Student: The target is a pyridoxamine 5'-phosphate oxidase family protein from a Deltaproteobacteria bacterium: MPEWSADGMEILEQPECEGFLKRAGVGLLAMAGVAAPVVRPVNFAVHEDYILIRTGEGQILDAACAAEAASFVITDVDRFEHSGWSVVVVGTLMERSSLGDVEDVPLRPWSKADKHHFVGLSIQDISGRRLAAARMP

The starting antibody Fv has heavy (HC) and light (LC) chains, each numbered sequentially: VH: EVQLVESGPGLVQPSQSLSITCTVSGFSLDFLIIHWVRQSPGKGLEWLGVIDFDGDTAYNAAFISRLSITKDNSKSQVFFKMNSLQPNDTAVYYCDRALVLSPSEDYWGQGTLVTVSA VL: DVLMTQSPLSLPVSLGDQASISCRSSQTLLYSNGNNYLEWYLQKPGQSPKLLIYKASNRAYGVPDRFSGSGSGTDFTLKISRVEAEDLGVYYCFQDLQAPFTFGGGTKLEIK

Here is the predicted structure of the unmutated complex.
């Protein structure tokens, strides 16, 4: 039986959340910041049991080297039907560049980047919600 | 409303460079991936390259020696430059974008015809 | 490069007919995550291409449910259950698994 939040949104089962993750290719990574969380769009793919991100030098790589916690969001919203879904992942960032099979992951767009740093986000918690719209005339 | 508008020269002489500007309105370029595609009678649709929200690029290997894609987020503009044009580069050039928040949506510019004279 | 081959090149139909368009890739488009990196586009006369289907079977925003995509690996099909006049134009398949990303040659859907 689907569950509903107090707002009338359907609470997604974990397999459906995982399905949305597999079909998406871009998401928002939220990391700790100085005054407030920092949110960045990233290209990603699900690889094994983690979210894989290709990045250069910078905040994402630094957070992964420090094994920081992060949140990750994918969403698809139809602004005319007022419907859509979101999936939130919580996990720990980790540096993955030394693993041999990450270069075959279809992370788009790529790749001329001079640096091939790969960062993983473990999928420690996954949750999702959907608002299904009645079609308005 | 989100719109992409290509602005280019129309007519180019052989061996000259092509510069096209894709101006994006209605959404922040920081959350967009912009592809460049051209369409010609002889070759149909060809993917040329892409620039992502971080400014990282990838190019079709057939064009990499003469193609440069850059952007200016503050102006909401993406710049396409291709050198050494020849008559077989005559085509309609498109910029095309995907939204991070609505990946099932697709927005192409209207295209700009570039003719390389004989 | 991944070669994309469409058939037929031209598909004459009557309005209300079912239509089926085939696309074959020279390499598998199925990745280990279970996704097929195959898209379908429609270009109406005088217009830019518009996305119909992504990841082989998912309809893009605003695409009527008479359009459906199927297939996996190297063989893909776009079906239109009941052709309407607004569906006429050229259909392209497109792979975005391996750069350079490549389009098929197109299938023109036209009135008999």
């Amino acid at each position: 039986m689907p569950e509903w939040s107090a707002d009338g949104m359907e609470i997604l089962e974990q397999p459906e959340c995982e399905g949305f993750l597999k079909r998406a290719g871009v998401g928002l990574l939220a990391m700790a910041g100085v005054a407030a969380p920092v949110v960045r769009p990233v290209n990603f793919a699900v690889h094994e049991d983690y979210i894989l991100i290709r990045t250069g030098e910078g905040q994402i790589l630094d957070a992964a080297c420090a094994a920081e916690a992060a949140s990750f969001v994918i969403t698809d919203v139809d602004r005319f039907e007022h419907s859509g879904w979101s999936v939130v992942v919580v996990g720990t960032l980790m540096e993955r560049s030394s693993l041999g099979d990450v270069e075959d992951v279809p992370l788009r767009p790529w790749s001329k980047a001079d640096k091939h740093h790969f960062v993983g986000l473990s999928i420690q918690d996954i949750s999702g919600r959907r608002l299904a719209a009645a079609r308005m005339p | 409303e989100v719109q992409l508008v290509e602005s280019g020269p129309g007519l180019v002489q052989p061996s000259q460079s092509l510069s096209i500007t894709c101006t994006v309105s209605g959404f922040s370029l920081d959350f967009l991936i912009i592809h460049w595609v051209r369409q010609s009678p002889g070759k149909g649709l060809e993917w040329l390259g892409v620039i992502d929200f971080d400014g990282d690029t990838a190019y079709n290997a057939a064009f990499i020696s003469r193609l440069s894609i850059t952007k200016d987020n503050s102006k909401s503009q993406v710049f396409f430059k291709m050198n050494s044009l020849q008559p077989n580069d005559t085509a309609v050039y498109y910029c095309d974008r995907a939204l991070v928040l609505s990946p099932s949506e697709d927005y192409w510019g209207q295209g700009t015809l570039v003719t390389v004279s004989a | 490069d991944v070669l994309m081959t469409q058939s037929p090149l031209s598909l004459p139909v009557s309005l209300g007919d079912q239509a089926s368009i085939s696309c074959r890739s020279s390499q598998t488009l199925l990745y280990s995550n279970g996704n097929n990196y195959l898209e379908w586009y429609l270009q109406k006369p005088g217009q830019s291409p518009k996305l119909l289907i992504y990841k082989a079977s998912n309809r893009a925003y605003g695409v009527p449910d008479r359009f459906s995509g199927s297939g996996s690996g190297t063989d893909f099909t776009l079906k239109i259950s009941r052709v309407e006049a607004e569906d006429l134009g050229v259909y392209y398949c497109f792979q975005d698994l391996q750069a350079p990303f490549t389009f098929g040659g197109g299938t023109k859907l036209e009135i008999k």

Tutor: Every structure and outcome here is computed, so each verdict is a prediction rather than a measurement.

Student: For binding, is the first round, HC Ser102Ile with LC Asn33Lys, an improvement or a regression?

Tutor: A predicted regression. HC Ser102, in CDR-H3, hydrogen-bonds to the backbone of target Val77, which isoleucine's side chain cannot do. LC Asn33, in CDR-L1, grazes target Lys22, where another lysine might be repelled. The variant has no reliable pose, so either mutation could be responsible.

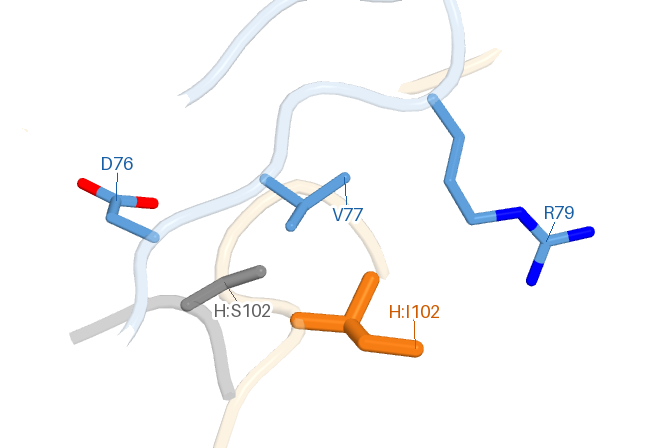
HC Ser102Ile beside target Asp76, Val77 and Arg79, with the old side chain gray, the new orange and target residues blue. Here and below, any dashes link polar atoms that lie close in one sampled model; the discussion ignores those that don't recur across predictions.

Student: Any binding penalty from LC Leu97Met/Ala99Trp?

Tutor: Yes, a predicted penalty. In CDR-L3, Leu97 rests against target Pro106, while LC Ala99 makes no lasting contact. Flexible methionine may fit the proline less well, or tryptophan may crowd the loop, but the new geometry is uncertain.

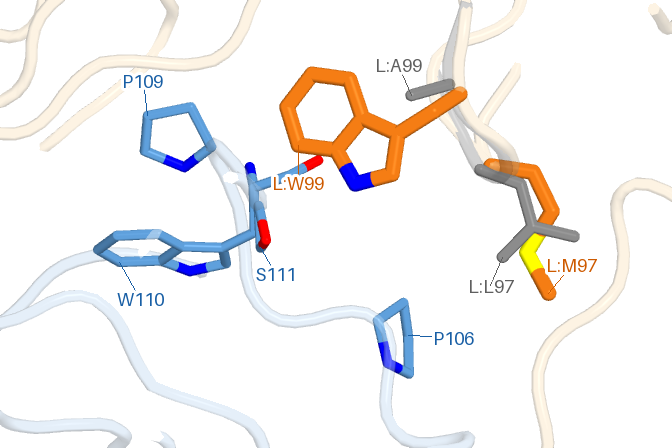
LC Leu97Met/Ala99Trp laid onto the earlier pose, near target Pro106, Pro109 and Trp110.

Student: Could HC Phe53His with LC Leu97Ile weaken the interaction?

Tutor: Yes, it is expected to weaken it greatly. HC Phe53, in CDR-H2, covers target Val26, Pro41, Val42 and Asn43. Smaller, more polar histidine probably suits this largely nonpolar patch poorly. However, the variant cannot be placed confidently, and the LC mutation may also disturb packing against target Pro106.

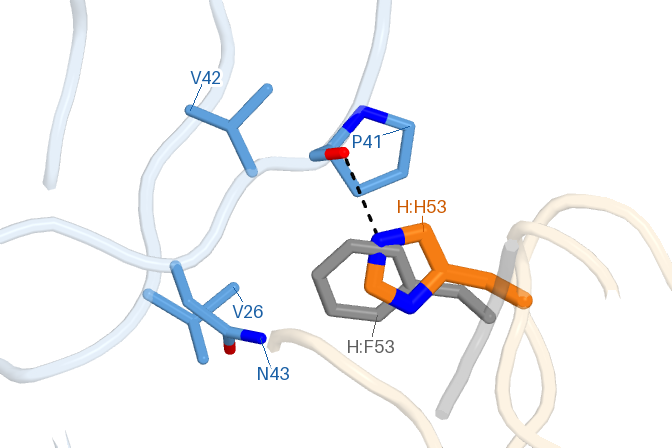
HC Phe53His with target Val26, Pro41, Val42 and Asn43.

Student: Your verdict on LC Asn33Phe/Tyr37Trp: a help, a hindrance, or neither?

Tutor: A hindrance, as modelled. LC Tyr37 lies against target Pro106 and Arg108, and LC Asn33 only brushes target Lys22. Both mutations add bulk to CDR-L1, but no dependable structure emerges to show whether that is the trouble.

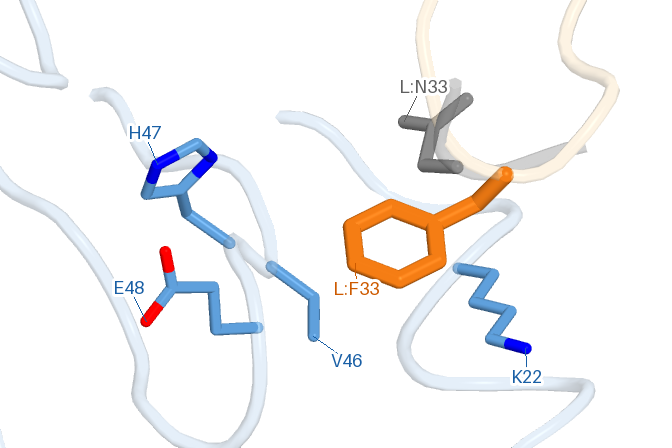
LC Asn33Phe near target Lys22, Val46, His47 and Glu48.

Student: Does HC Asp52Gly/Asp56Asn improve on the baseline or regress?

Tutor: It regresses sharply in the prediction. In CDR-H2, Asp52 hydrogen-bonds to target Asn43 and touches target Pro109, while HC Asp56 leans on target Trp110. Glycine removes the bonding side chain and may loosen the loop, and both mutations remove negative charge. The pose is unresolved, and their effects can't be separated.

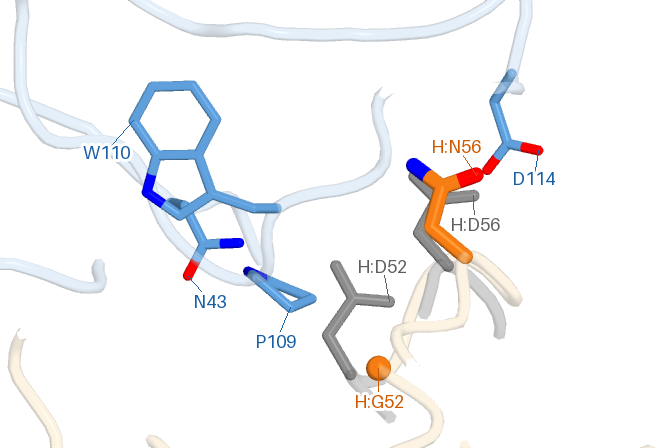
HC Asp52Gly/Asp56Asn with target Asn43, Pro109, Trp110 and Asp114.

Student: Is there a binding cost to LC Asn33Tyr/Asn58Asp?

Tutor: None; it's a predicted bonus, and this becomes the baseline. Both asparagines hardly reach the target. LC Tyr33 now lies along target Lys22 and hydrogen-bonds to the backbone of target Val46, while LC Asp58, in CDR-L2, forms a salt bridge with target Arg23. Either could explain the gain. Elsewhere, HC Ile33 meets target Trp110, though LC Tyr61 loses its hydrogen bond to target Asp78.

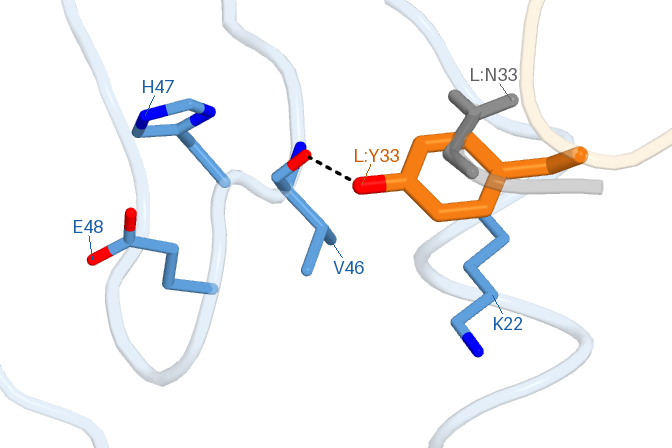
LC Asn33Tyr beside target Lys22, Val46, His47 and Glu48.

Student: Might LC Tyr33Asn/Ala99Phe weaken binding?

Tutor: Yes, the prediction is weaker. Restoring asparagine gives up the tyrosine's packing on target Lys22 and its bond to target Val46. LC Phe99 reaches target Trp110, which alanine did not, so a variant can gain an aromatic contact and still lose overall. Neither mutation is tested alone.

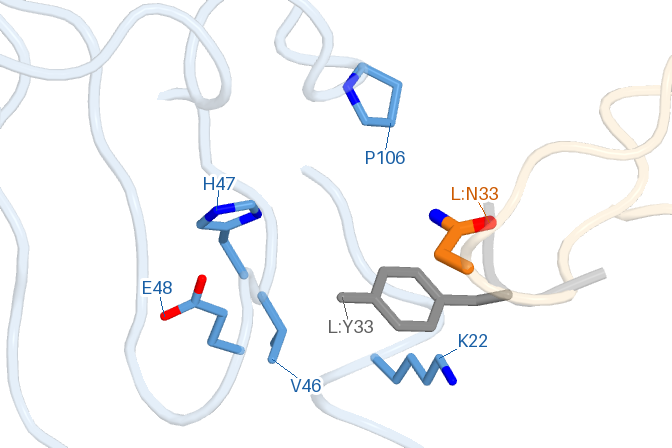
LC Tyr33Asn near target Lys22, Val46 and Pro106.

Student: Does HC Phe53Tyr with LC Asp58Lys help, hinder, or neither?

Tutor: It is predicted to hinder severely. Lysine replaces the acidic partner of target Arg23 with a like charge, and tyrosine brings a hydroxyl to the nonpolar patch of target Val26, Pro41 and Val42. Both are plausible causes, with no trustworthy pose to decide between them.

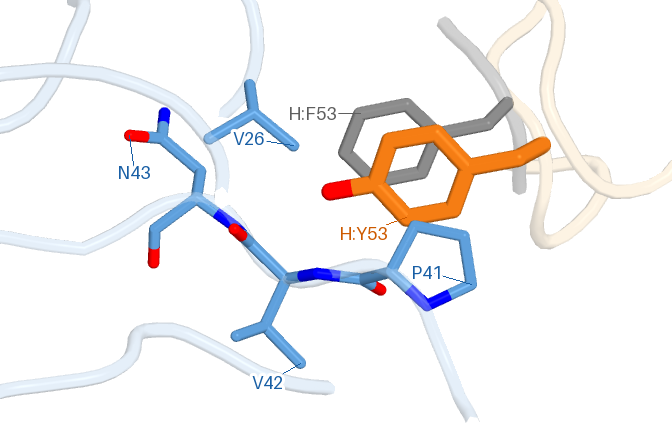
HC Phe53Tyr with target Val26, Pro41, Val42 and Asn43.

Student: Is HC Ile33Ser with LC Asp58Lys a step forward or back?

Tutor: A long step back in predicted binding, with no settled pose. HC Ile33, in CDR-H1, contacts target Trp110, and serine offers less nonpolar surface. The charge reversal beside target Arg23 recurs in another large loss, which makes it a suspect without isolating it.

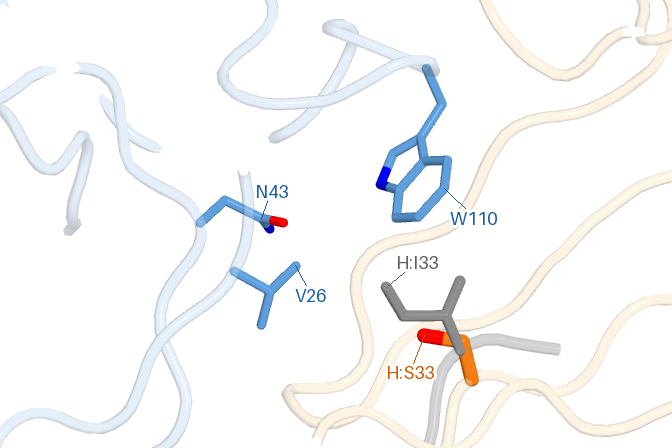
HC Ile33Ser near target Val26, Asn43 and Trp110.

Student: Any penalty from HC Ile33Tyr/Pro103Asn with LC Tyr33Asp/Tyr61Asn?

Tutor: Yes, a heavy computed penalty. Each original residue supplies packing: HC Ile33 on target Trp110, HC Pro103 on target Asp76, LC Tyr33 on target Lys22, and LC Tyr61 along target Asp76 to Asp78. Losing the rings may cost both surface and rigidity, but the variant's placement is too uncertain to say.

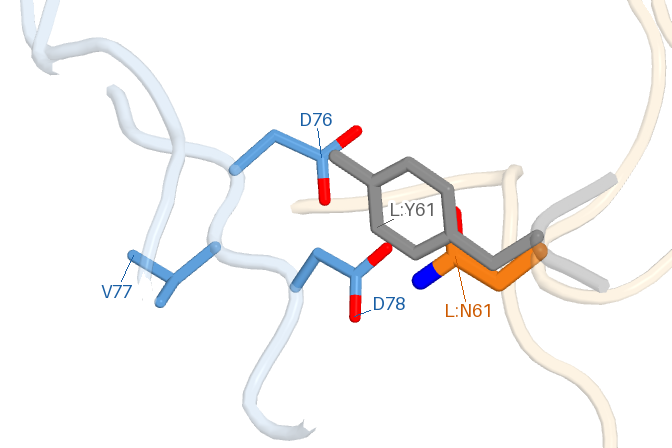
LC Tyr61Asn laid onto the earlier pose, beside target Asp76, Val77 and Asp78.

Student: Could HC Thr57Leu/Leu99His with LC Tyr33Asn/Tyr54Asn weaken the interaction?

Tutor: Unlikely; it is predicted to strengthen it, and all four mutations enter the baseline. HC Leu57, in CDR-H2, bonds through its backbone to target Ser111, much as threonine did. HC position 99 in CDR-H3 and LC framework position 54 make no stable contact before or after, and the grip of LC Tyr33 is lost.

These local contacts don't explain the gain. It may be indirect, since the backbones of HC Leu101 and Ser104 gain hydrogen bonds to target Val77 and Asp76, respectively.

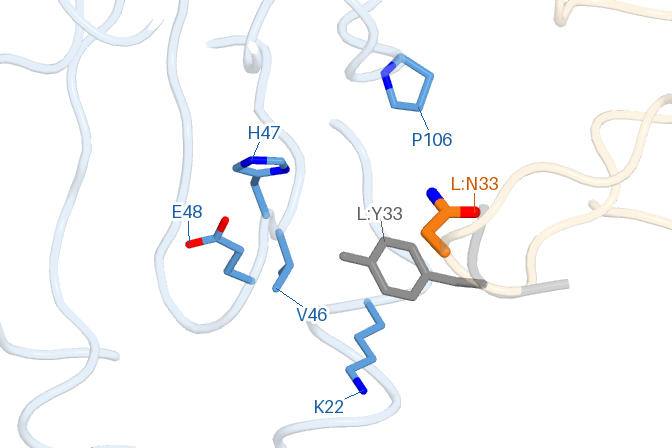
LC Tyr33Asn with target Lys22, Val46, His47, Glu48 and Pro106.

Student: How do you judge HC Leu57Asn/Leu101Lys: help, hindrance, or neither?

Tutor: A major predicted hindrance. HC Leu101, in CDR-H3, nestles against target Leu28 and Thr75 and pairs backbones with target Val77. Lysine contacts target Thr75 and Asp76 but loses the Leu28 packing and the backbone pairing, and HC Val100 leaves target Pro41. Since HC Asn57 still bonds to target Ser111, the likelier cause is a charge in a nonpolar spot.

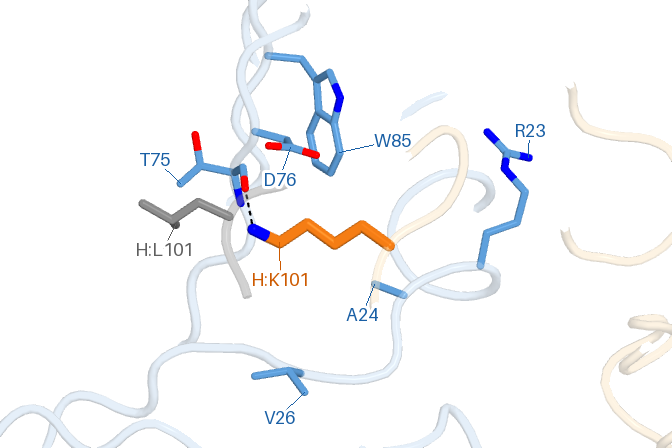
HC Leu101Lys, with the old binder laid onto the new pose, near target Val26, Thr75 and Asp76.

Student: Is HC Phe27Met with LC Asn33Phe/Tyr37Thr/Ser57Ala an improvement or a regression?

Tutor: Neither; it is modelled on par, so the baseline stays. LC Phe33 gains packing on target Lys22 and Val46. HC Phe27, LC Tyr37 and LC Ser57 only skim target Arg79, Pro106 and Arg23, respectively, and their replacements make no persistent contact. These positions may matter little here, or small effects may cancel.

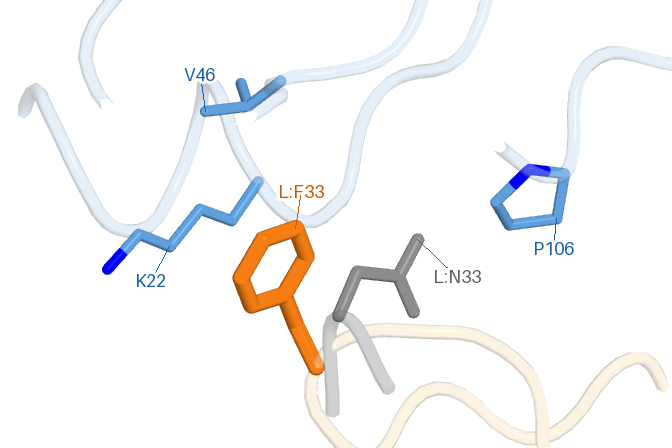
LC Asn33Phe beside target Lys22, Val46 and Pro106.

Student: Does HC Asp30Asn/Ser102Thr carry a binding penalty?

Tutor: None is predicted, and no bonus either, so it isn't kept. HC position 30, in CDR-H1, just grazes target Pro41 either way. HC Thr102 trades serine's hydrogen bond to the target Val77 backbone for packing against that residue, perhaps an even exchange.

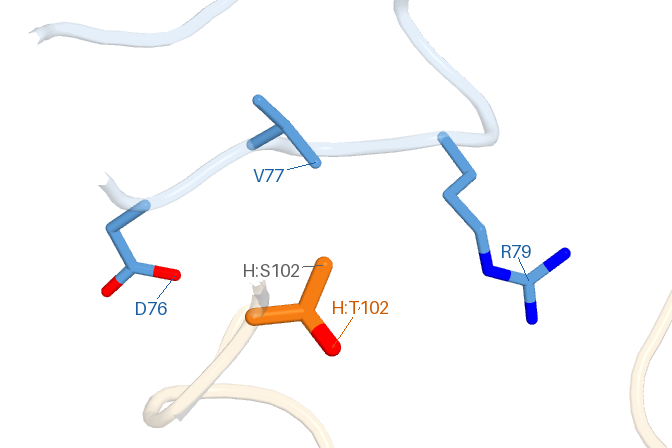
HC Ser102Thr with target Asp76, Val77 and Arg79.

Student: Could HC Leu101Ile with LC Asp96Ile loosen binding?

Tutor: Unlikely; it is expected to stay similar, and the baseline stands. HC Ile101 remains nonpolar and keeps the backbone pairing with target Val77. In CDR-L3, Ile96 gives up aspartate's salt bridge to target Arg108 and merely brushes target Trp110. That bridge may be dispensable, unless other changes compensate.

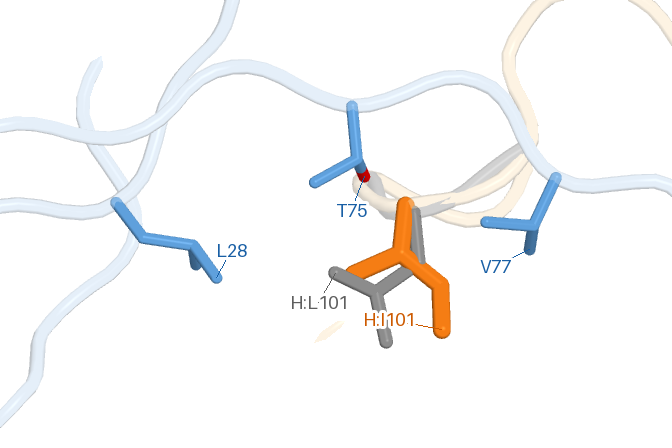
HC Leu101Ile near target Leu28, Thr75 and Val77.

Student: What's your verdict on HC Ala98Val with LC Phe101Val?

Tutor: A predicted help, and it becomes the baseline. HC position 98, in CDR-H3, has no consistent target contact with either residue. LC Val101, in CDR-L3, touches target Trp110 as phenylalanine did. HC Trp47 takes over from HC Val50 against that tryptophan, HC Phe53 regains target Asn43, and HC Pro103 reaches target Val26. This suggests repacking, though neither mutation can take sole credit.

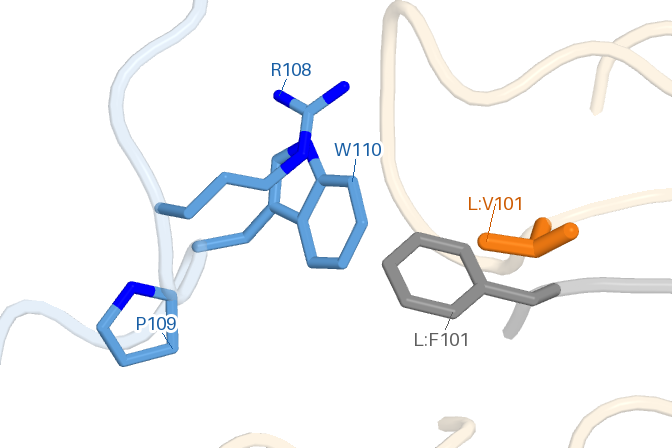
LC Phe101Val beside target Arg108, Pro109 and Trp110.

Student: Is HC Ile33Ala/Phe53Gly/Asp54Tyr with LC Leu97Ala better or worse than the baseline?

Tutor: Far worse in predicted binding, and without a credible pose. Glycine removes the HC Phe53 ring from its nonpolar patch, and tyrosine cannot replace HC Asp54's salt bridges to target Arg40 and Lys115. The alanines shorten LC Leu97, against target Pro106, and HC Ile33, which scarcely meets target Asn43. Several losses probably combine.

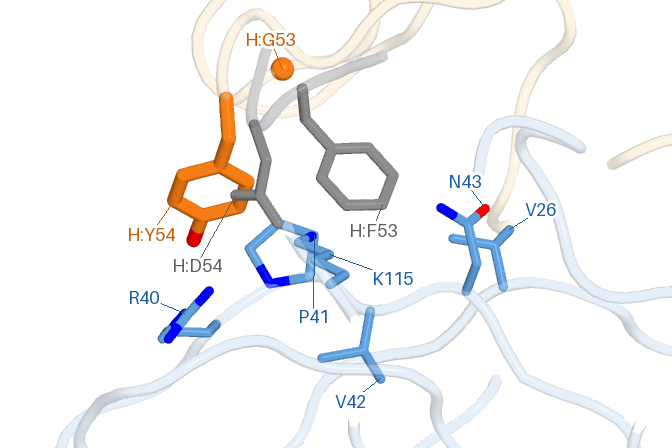
HC Phe53Gly/Asp54Tyr laid onto the earlier pose, near target Val26, Arg40, Pro41 and Lys115.

Student: Which design is best overall?

Tutor: The one carrying HC Thr57Leu/Ala98Val/Leu99His and LC Tyr54Asn/Asn58Asp/Phe101Val. Its interface is confidently modelled, and its predicted binding is far better than the start's: VH: EVQLVESGPGLVQPSQSLSITCTVSGFSLDFLIIHWVRQSPGKGLEWLGVIDFDGDLAYNAAFISRLSITKDNSKSQVFFKMNSLQPNDTAVYYCDRVHVLSPSEDYWGQGTLVTVSA VL: DVLMTQSPLSLPVSLGDQASISCRSSQTLLYSNGNNYLEWYLQKPGQSPKLLINKASDRAYGVPDRFSGSGSGTDFTLKISRVEAEDLGVYYCFQDLQAPVTFGGGTKLEIK

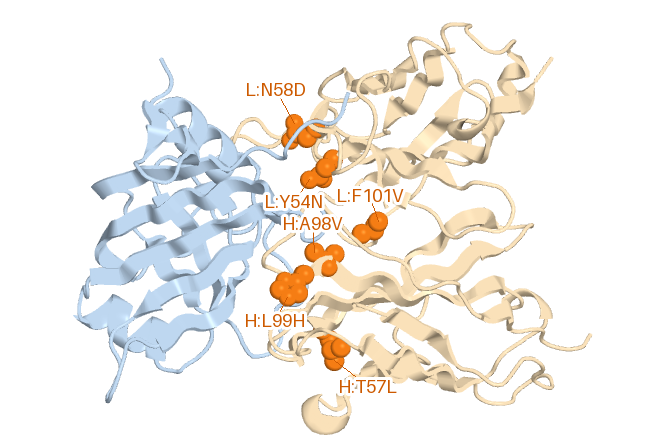
The whole final complex, with the target pale blue, the binder pale orange and side chains that differ from the start as orange spheres.

Student: What does this target want from a binder?

Tutor: The predictions favor a nonpolar center, with HC Phe53 and Val100 over target Val26 and Pro41, and leucine or isoleucine at HC 101, pairing backbones with target Val77. Serine or threonine suits HC 102.

Around that center, they favor acidic side chains: HC Asp52 bonding to target Asn43, HC Asp54 facing target Arg40 and Lys115, and LC Asp58 facing target Arg23. Nonpolar packing completes the site, with LC Leu97 on target Pro106, and HC Trp47 and the compact LC Ala99 and Val101 around target Trp110.

They disfavor variants that replace HC Phe53, strip the CDR-H2 aspartates, put lysine at HC 101 or LC 58, or put a large ring at LC 99. Because every round combines mutations, these preferences remain inferences.